The target was a bacterial DNA polymerase beta domain protein region: MQSTDKLLKTLQDFKQKHAQEYGLLEIGLFGSVARGELKESSDVDVVIRIERPDLFLLAGLKSELEEVLQCPVDIVTYRENMNPFLKRRIDKEALYA

The starting binder was a nanobody, numbered sequentially along its chain: QVQLVESGGGLVQAGGSLRLSCAASGFSFRESVTYWYRQAPGKEREWVAAIDNRPGETRYADSVKGRFTISRDNAKNTVYLQMNSLKPEDTAVYYCNVVFLREDGRLVRYWGQGTQVTVSA

Predicted structure:
Amino acid sequence: MQSTDKLLKTLQDFKQKHAQEYGLLEIGLFGSVARGELKESSDVDVVIRIERPDLFLLAGLKSELEEVLQCPVDIVTYRENMNPFLKRRIDKEALYA
Amino acid sequence: QVQLVESGGGLVQAGGSLRLSCAASGFSFRESVTYWYRQAPGKEREWVAAIDNRPGETRYADSVKGRFTISRDNAKNTVYLQMNSLKPEDTAVYYCNVVFLREDGRLVRYWGQGTQVTVSA
């Protein structure tokens, strides 16, 4: 698995290229990758904010991120009324591209 | 906990029909998108059809338009793929794939184990 800094650079490039296509407002890393606890086979936790959540669009986004990062990606959509424990964790530790 | 069970595959002659089923459990079926994919031997897995969690939203690959119909029965938590006018090139393992958002906001995707469809000339 690439380092956290390299993963962030990849997300930054991805955002720059695809933001309009997905209505992507923010994209970041959280969880073990954001804390620097990398394992070779770990999933990458990604938080996103998009203008209009759509399951077809989100499924496509997940697939494209997995292709670009070459690892499994867990996507969480950030919402003000999301699960409060997850929201606090993301607010505390997320690294945005 | 999440289970997807495909069924309805088999051997059929060209021009025939089959109906595949994907029975789902362990998640909020009404708030999910279901896909059918297929993979022929030696080829990459390819998308075939999709049905949205909203009524009436279906999509098809060009290779199956007019021949295949995807539908869902929310009471039975089941998605169907009606395959008509089958051709030998439709021979593949067909996979059900579901995507939904959990209550915690996490986007999750699950695959079934697949069901074999064989179309003889």

All structures and outcomes here were computed, so every statement about binding is a prediction rather than a measurement.

## Design 1: position 32

Ser32Thr, in CDR1, left predicted affinity about the same. Serine and threonine both only grazed target Leu55, although binder Asn53 gained a contact with that leucine. The extra methyl group was apparently tolerated, and the starting nanobody remained the template.

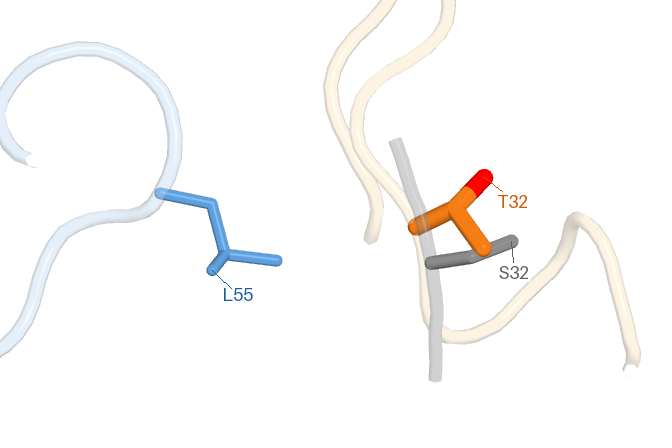
Ser32Thr is shown near target Leu55, with the old side chain gray, the new one orange and target residues blue. The close-ups each come from a single predicted structure, whose polar contacts are dashed; the description keeps to bonds found in a majority of the models.

## Design 2: position 59

With Arg59Met in CDR2, the nanobody was predicted to bind worse. The arginine had rested against target Phe56, whereas the variant could not be placed reliably. Arginine's flat, charged tip can interact favorably with an aromatic ring, which may explain why methionine did not replace it.

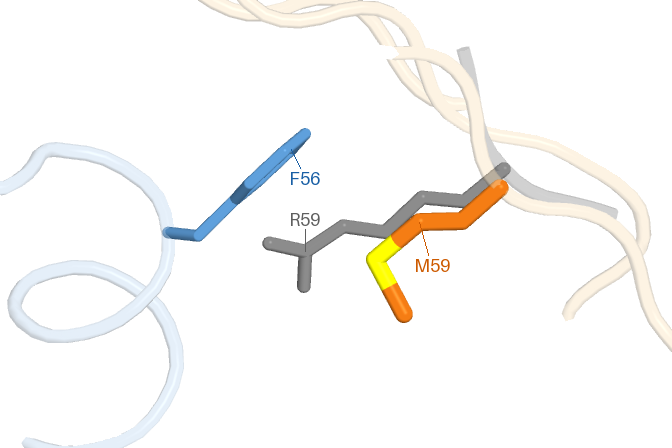
Arg59Met is shown beside target Phe56.

## Design 3: position 109

Arg109Ser, in CDR3, gave a predicted loss. The arginine had only brushed target Ala59, Lys62 and Ser63, yet the serine variant had no dependable binding geometry. Such faint contacts did not readily explain the result.

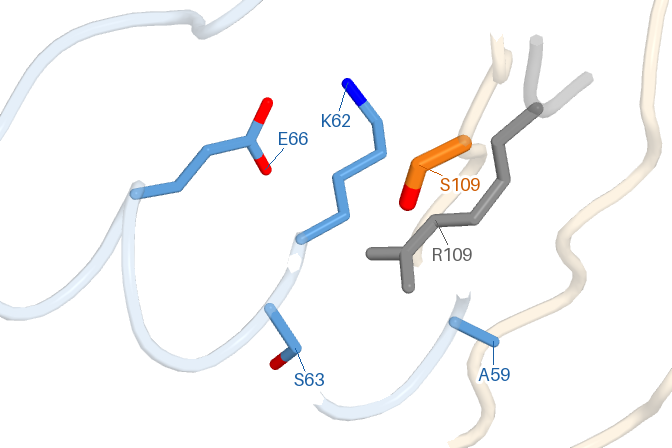
Arg109Ser is shown with target Ala59, Lys62, Ser63 and Glu66.

## Design 4: position 109

Arg109Thr made no appreciable difference to predicted affinity. Threonine settled against target Lys62, while binder Leu101 lost its contact with target Leu55, so the two effects may have offset each other. Arginine was evidently not essential here, but the template stayed as it was.

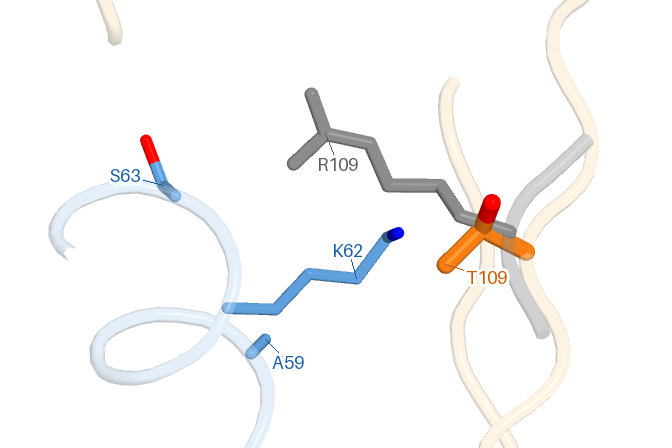
Arg109Thr is shown with target Ala59, Lys62 and Ser63.

## Design 5: position 59

Arg59Leu was expected to reduce affinity. The arginine's contact with target Phe56 gave way to an uncertain complex, as it had with methionine. Taken together, these substitutions suggested that hydrophobicity alone was insufficient at this side of the ring.

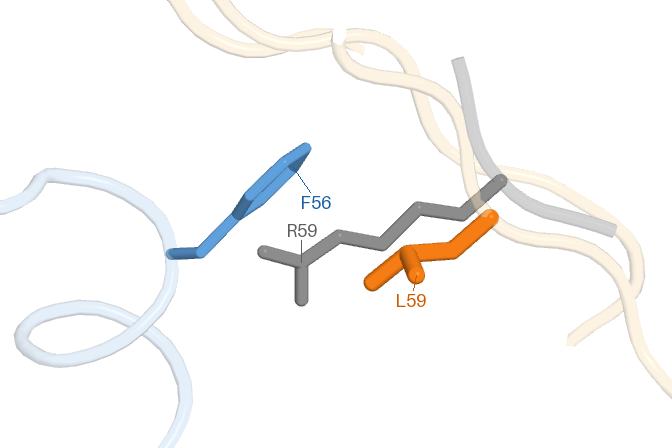
Arg59Leu is shown beside target Phe56.

## Design 6: position 32

Predicted affinity was lower with Ser32Asp. Serine had lain at the edge of target Leu55, and no reliable arrangement emerged for aspartate. Since neutral threonine was tolerated, the cost may have come from putting a charge near a nonpolar surface.

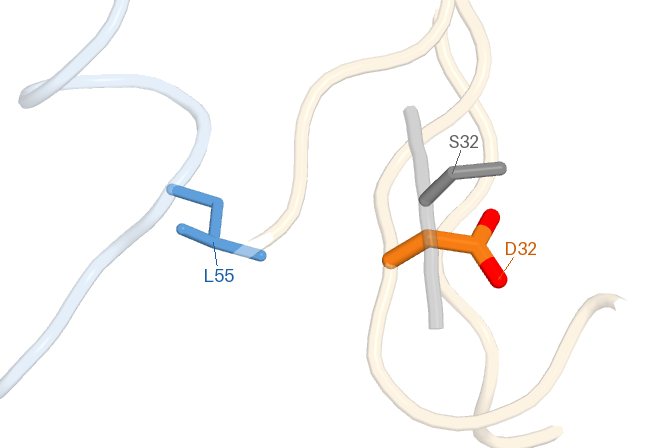
Ser32Asp is shown near target Leu55.

## Design 7: position 104

The CDR3 change Asp104Leu produced a predicted loss. Aspartate had contacted target Leu86, so leucine might have seemed a natural partner, but the variant's placement was uncertain. Aspartate often stabilizes turns, and its role in shaping the loop may have outweighed a hydrophobic match.

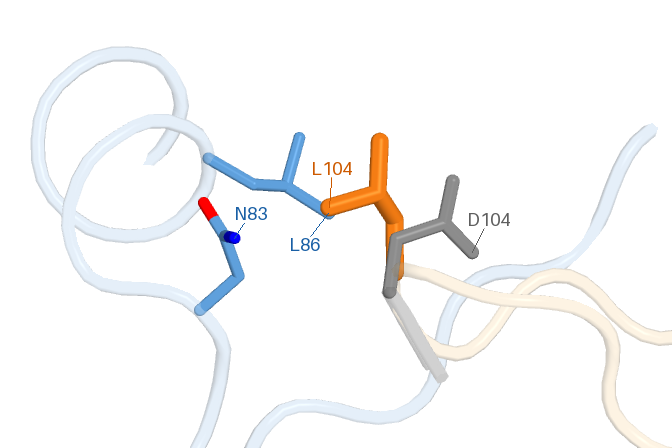
Asp104Leu is shown with target Asn83 and Leu86.

## Design 8: position 101

Leu101Ile, in CDR3, was predicted to bind about as well as the template. Leucine had touched target Leu55 and Leu58, whereas isoleucine kept only Leu55, and binder Arg106 came near the like-charged target Arg89. The position seemed to tolerate a different hydrophobic shape, though the change was not kept.

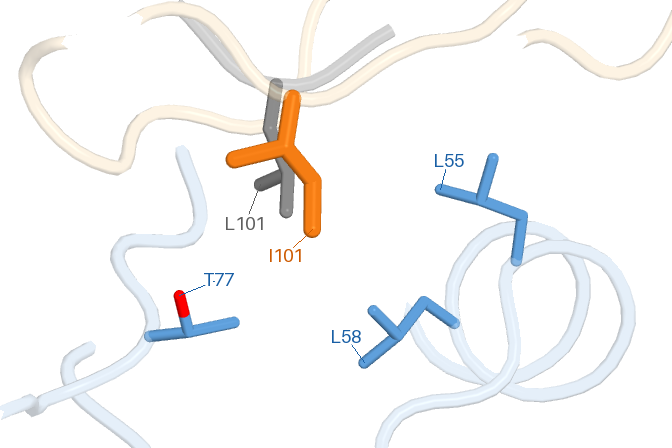
Leu101Ile is shown with target Leu55, Leu58 and Thr77.

## Design 9: position 28

Predicted affinity was essentially unchanged by Ser28Thr in CDR1. Neither residue made a lasting contact with the target, consistent with a neutral result. Elsewhere, binder Leu107 lost its packing against target Ile75 without evident cost.

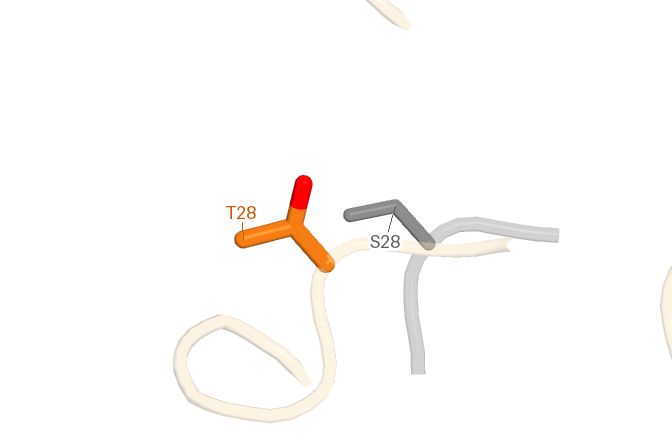
Ser28Thr is shown with no target residue near enough to draw.

## Design 10: positions 33 and 99

Val33Leu + Val99Phe gave a predicted gain and became the new template. In CDR1, Leu33 retained valine's contacts with target Leu55 and Phe56. In CDR3, Phe99 kept target Ala59 and also reached Lys62. Binder Asn53 gained a contact with target Leu55 as binder Leu101 lost one.

The larger hydrophobic side chains probably covered this target helix more fully, with the phenyl ring lying against lysine's hydrocarbon stem. Neither change was tested alone, so the credit belonged to the pair.

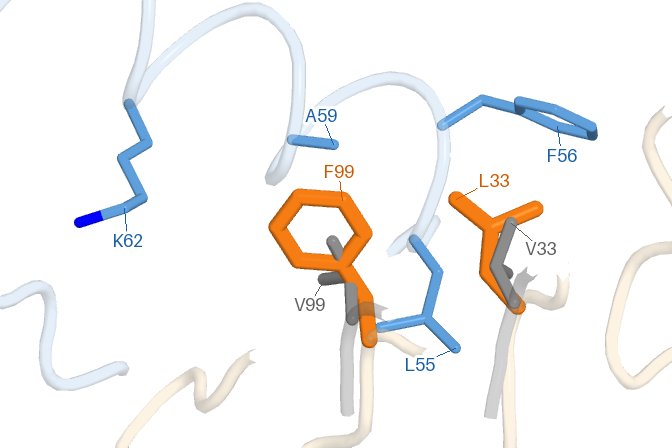
Val33Leu + Val99Phe is shown with target Leu55, Phe56, Ala59 and Lys62.

## Design 11: position 105

Gly105Leu, in CDR3, lowered predicted affinity. Leucine preserved glycine's backbone-to-backbone hydrogen bond with target Thr77 and added contacts with target Arg79 and Met82, but a second bond to Thr77 disappeared. So did the backbone bond from binder Glu103 to target Arg79 and the contact of binder Asp104 with target Leu86. The added bulk seemed to disturb a turn that glycine fitted closely.

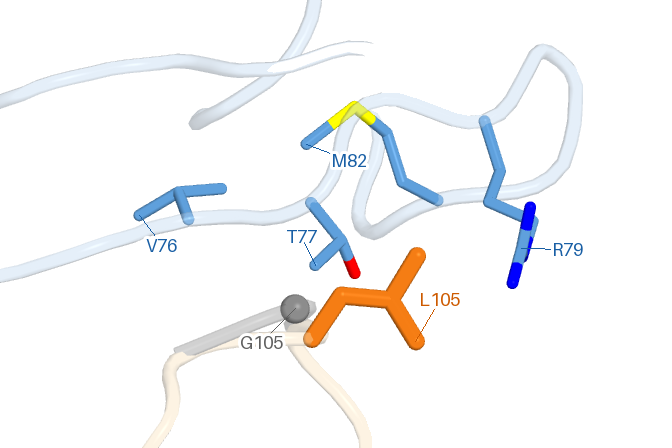
Gly105Leu is shown with target Val76, Thr77, Arg79 and Met82.

## Design 12: positions 54 and 101

Arg54Tyr + Leu101Met caused a large predicted loss. In the template, CDR2 residue Arg54 formed a salt bridge with target Asp54, and binder Leu101 lay against target Leu58. No trustworthy complex was obtained for the variant. Removing the charge pair or reshaping the hydrophobic contact could have contributed, but the effects could not be separated.

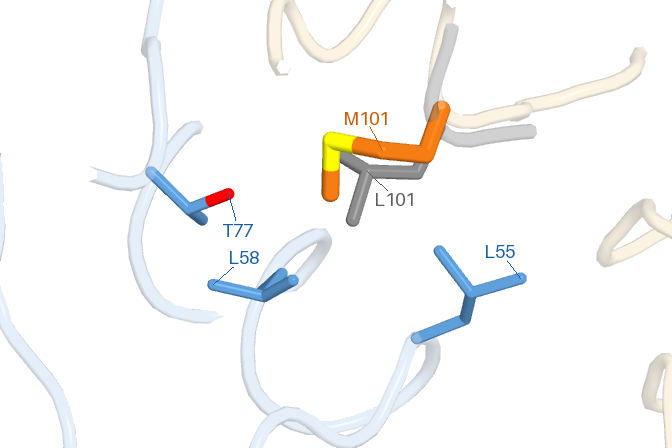
Leu101Met is shown with target Leu55, Leu58 and Thr77.

## Design 13: position 106

The nanobody carrying Arg106Ile in CDR3 was predicted to bind worse. Isoleucine maintained the contact with target Val76 but could not reproduce arginine's salt bridge to target Asp45. Binder Asp104 also lost touch with target Leu86. This site appeared to favor a side chain combining a nonpolar stem with a positive tip.

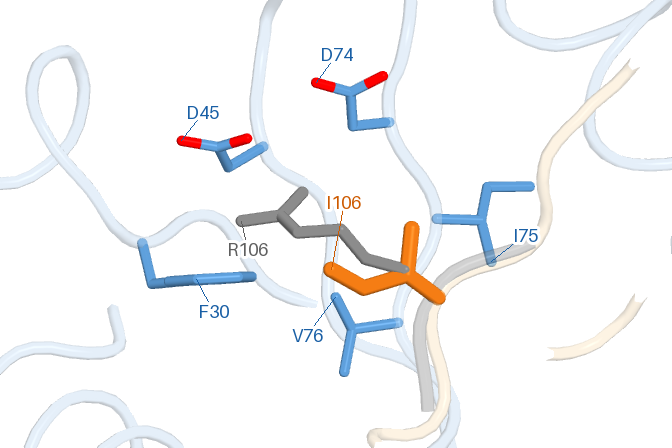
Arg106Ile is shown with target Phe30, Asp45, Asp74, Ile75 and Val76.

## Design 14: positions 105 and 107

Predicted affinity was far lower with Gly105Thr + Leu107Lys, both in CDR3. The template's Gly105 and Leu107 made backbone hydrogen bonds to target Thr77 and Ile75, respectively, and the leucine also nestled against target Leu58 and Lys62. The variant could not be positioned with confidence. Threonine may have crowded the turn, and lysine may have been repelled by target Lys62, but their individual costs were unknown.

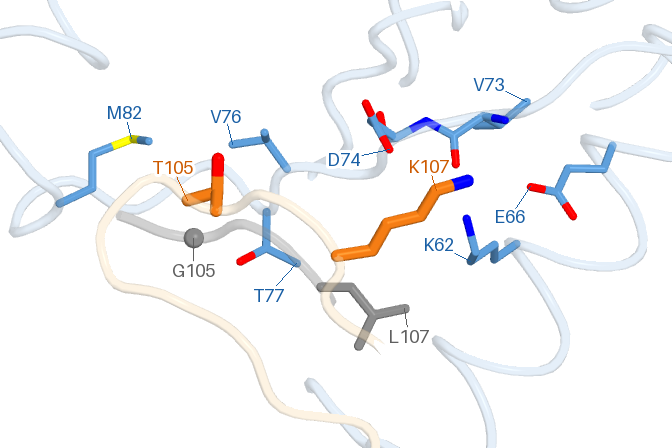
Gly105Thr + Leu107Lys is overlaid on the template's pose, with target Lys62, Glu66, Val73, Asp74, Val76, Thr77 and Met82.

## Design 15: position 109

Arg109Gln was expected to enhance affinity and was carried into the template. Arginine had no persistent target contact at this stage, whereas glutamine lay against target Lys62. The contact between binder Asp104 and target Leu86 was lost.

Removing a positive charge near lysine may have helped, but charge alone could not explain why serine gave a predicted loss and threonine was neutral. Glutamine's greater reach may also have mattered, although those shorter residues had been tested in the earlier template.

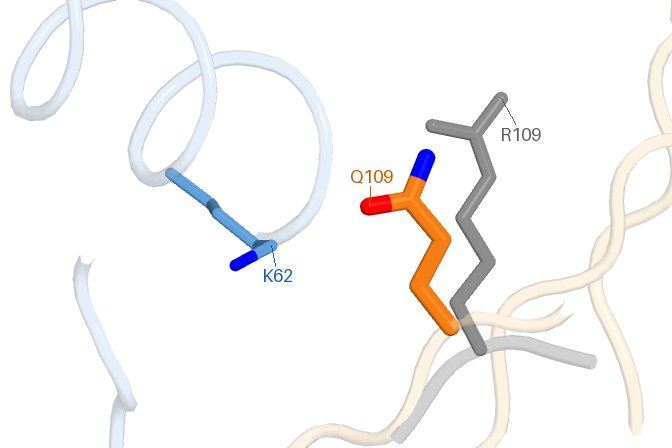
Arg109Gln is shown beside target Lys62.

## Design 16: position 35

Tyr35Ile, in CDR1, had little effect on predicted affinity and was not adopted. Tyrosine had touched target Phe56, while isoleucine made no consistent contact. Binder Asp52 also parted from target Phe56, and binder Phe99 from target Lys62. The contacts did not explain why these losses cost so little.

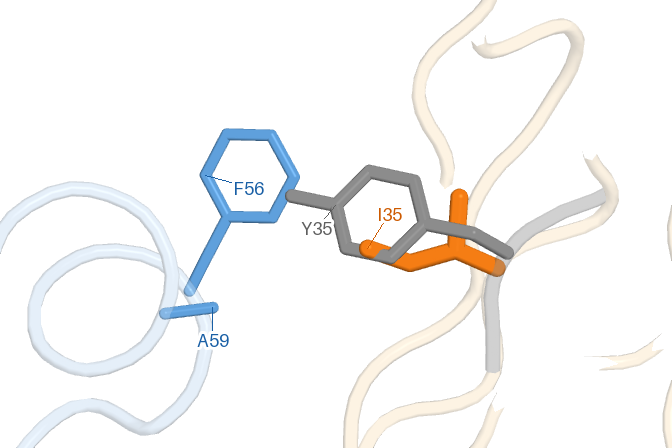
Tyr35Ile is shown with target Phe56 and Ala59.

## Design 17: position 101

Leu101Gln resulted in a predicted loss. Glutamine exchanged leucine's contact with target Leu58 for a hydrogen bond to target Thr77, while binder Gly105 lost one of its bonds to that threonine. Binder Asp104 regained target Leu86, but binder Asn53 lost target Leu55. Given that isoleucine had been tolerated, a polar group seemed a poor substitute for a branched hydrophobic one here.

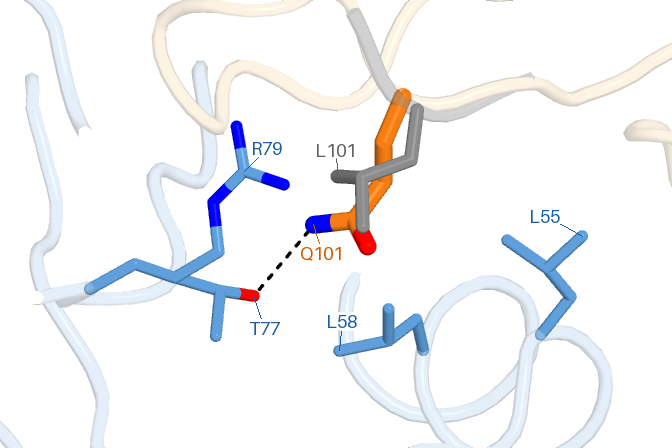
Leu101Gln is shown with target Leu55, Leu58, Thr77 and Arg79.

## Design 18: position 55

Predicted affinity was higher with Pro55Lys in CDR2, and the change was kept. Proline had made no stable contact, and lysine only skimmed target Asp54. Binder Glu57 gained a contact with target Phe56, while binder Asn53 left target Leu55 and binder Arg54 lost its salt bridge to target Asp54. Replacing the rigid proline may have let the loop resettle, with lysine adding a loose electrostatic attraction.

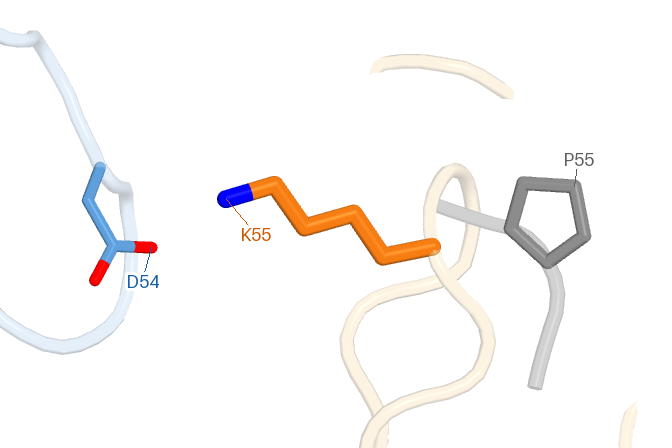
Pro55Lys is shown near target Asp54.

## The resulting nanobody

The best design overall carried Val33Leu + Pro55Lys + Val99Phe + Arg109Gln. It was predicted to bind far better than the starting nanobody, and its interface was modelled with confidence.

Its sequence was: QVQLVESGGGLVQAGGSLRLSCAASGFSFRESLTYWYRQAPGKEREWVAAIDNRKGETRYADSVKGRFTISRDNAKNTVYLQMNSLKPEDTAVYYCNVFFLREDGRLVQYWGQGTQVTVSA

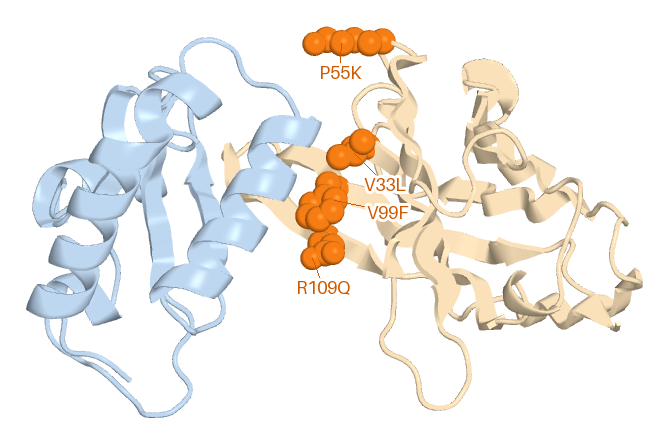
The final complex is shown with the target pale blue, the binder pale orange and the changed side chains as orange spheres.

The predictions favored hydrophobic coverage of the target helix bearing Leu55, Phe56, Leu58, Ala59 and Lys62. Binder Leu33 and Phe99 served this purpose as a pair, supported by the branched side chains of Leu101 and Leu107. Binder Ala50, Asp52, Glu57 and Arg59 surrounded target Phe56, with arginine preferred to methionine or leucine at 59. Glutamine at binder position 109 and lysine at 55 were also favored, although neither held a firm contact in the final model.

Along the neighboring target strand, the predictions favored keeping the backbone bonds from binder Gly105 and Leu107 to target Thr77 and Ile75. Glycine suited the turn, and binder Arg106 supplied both packing against target Val76 and a positive partner for target Asp45. The changes to avoid were bulk at binder position 105, leucine in place of Asp104, an uncharged hydrophobic residue at 106, a polar one at 101, aspartate at 32 and serine at 109.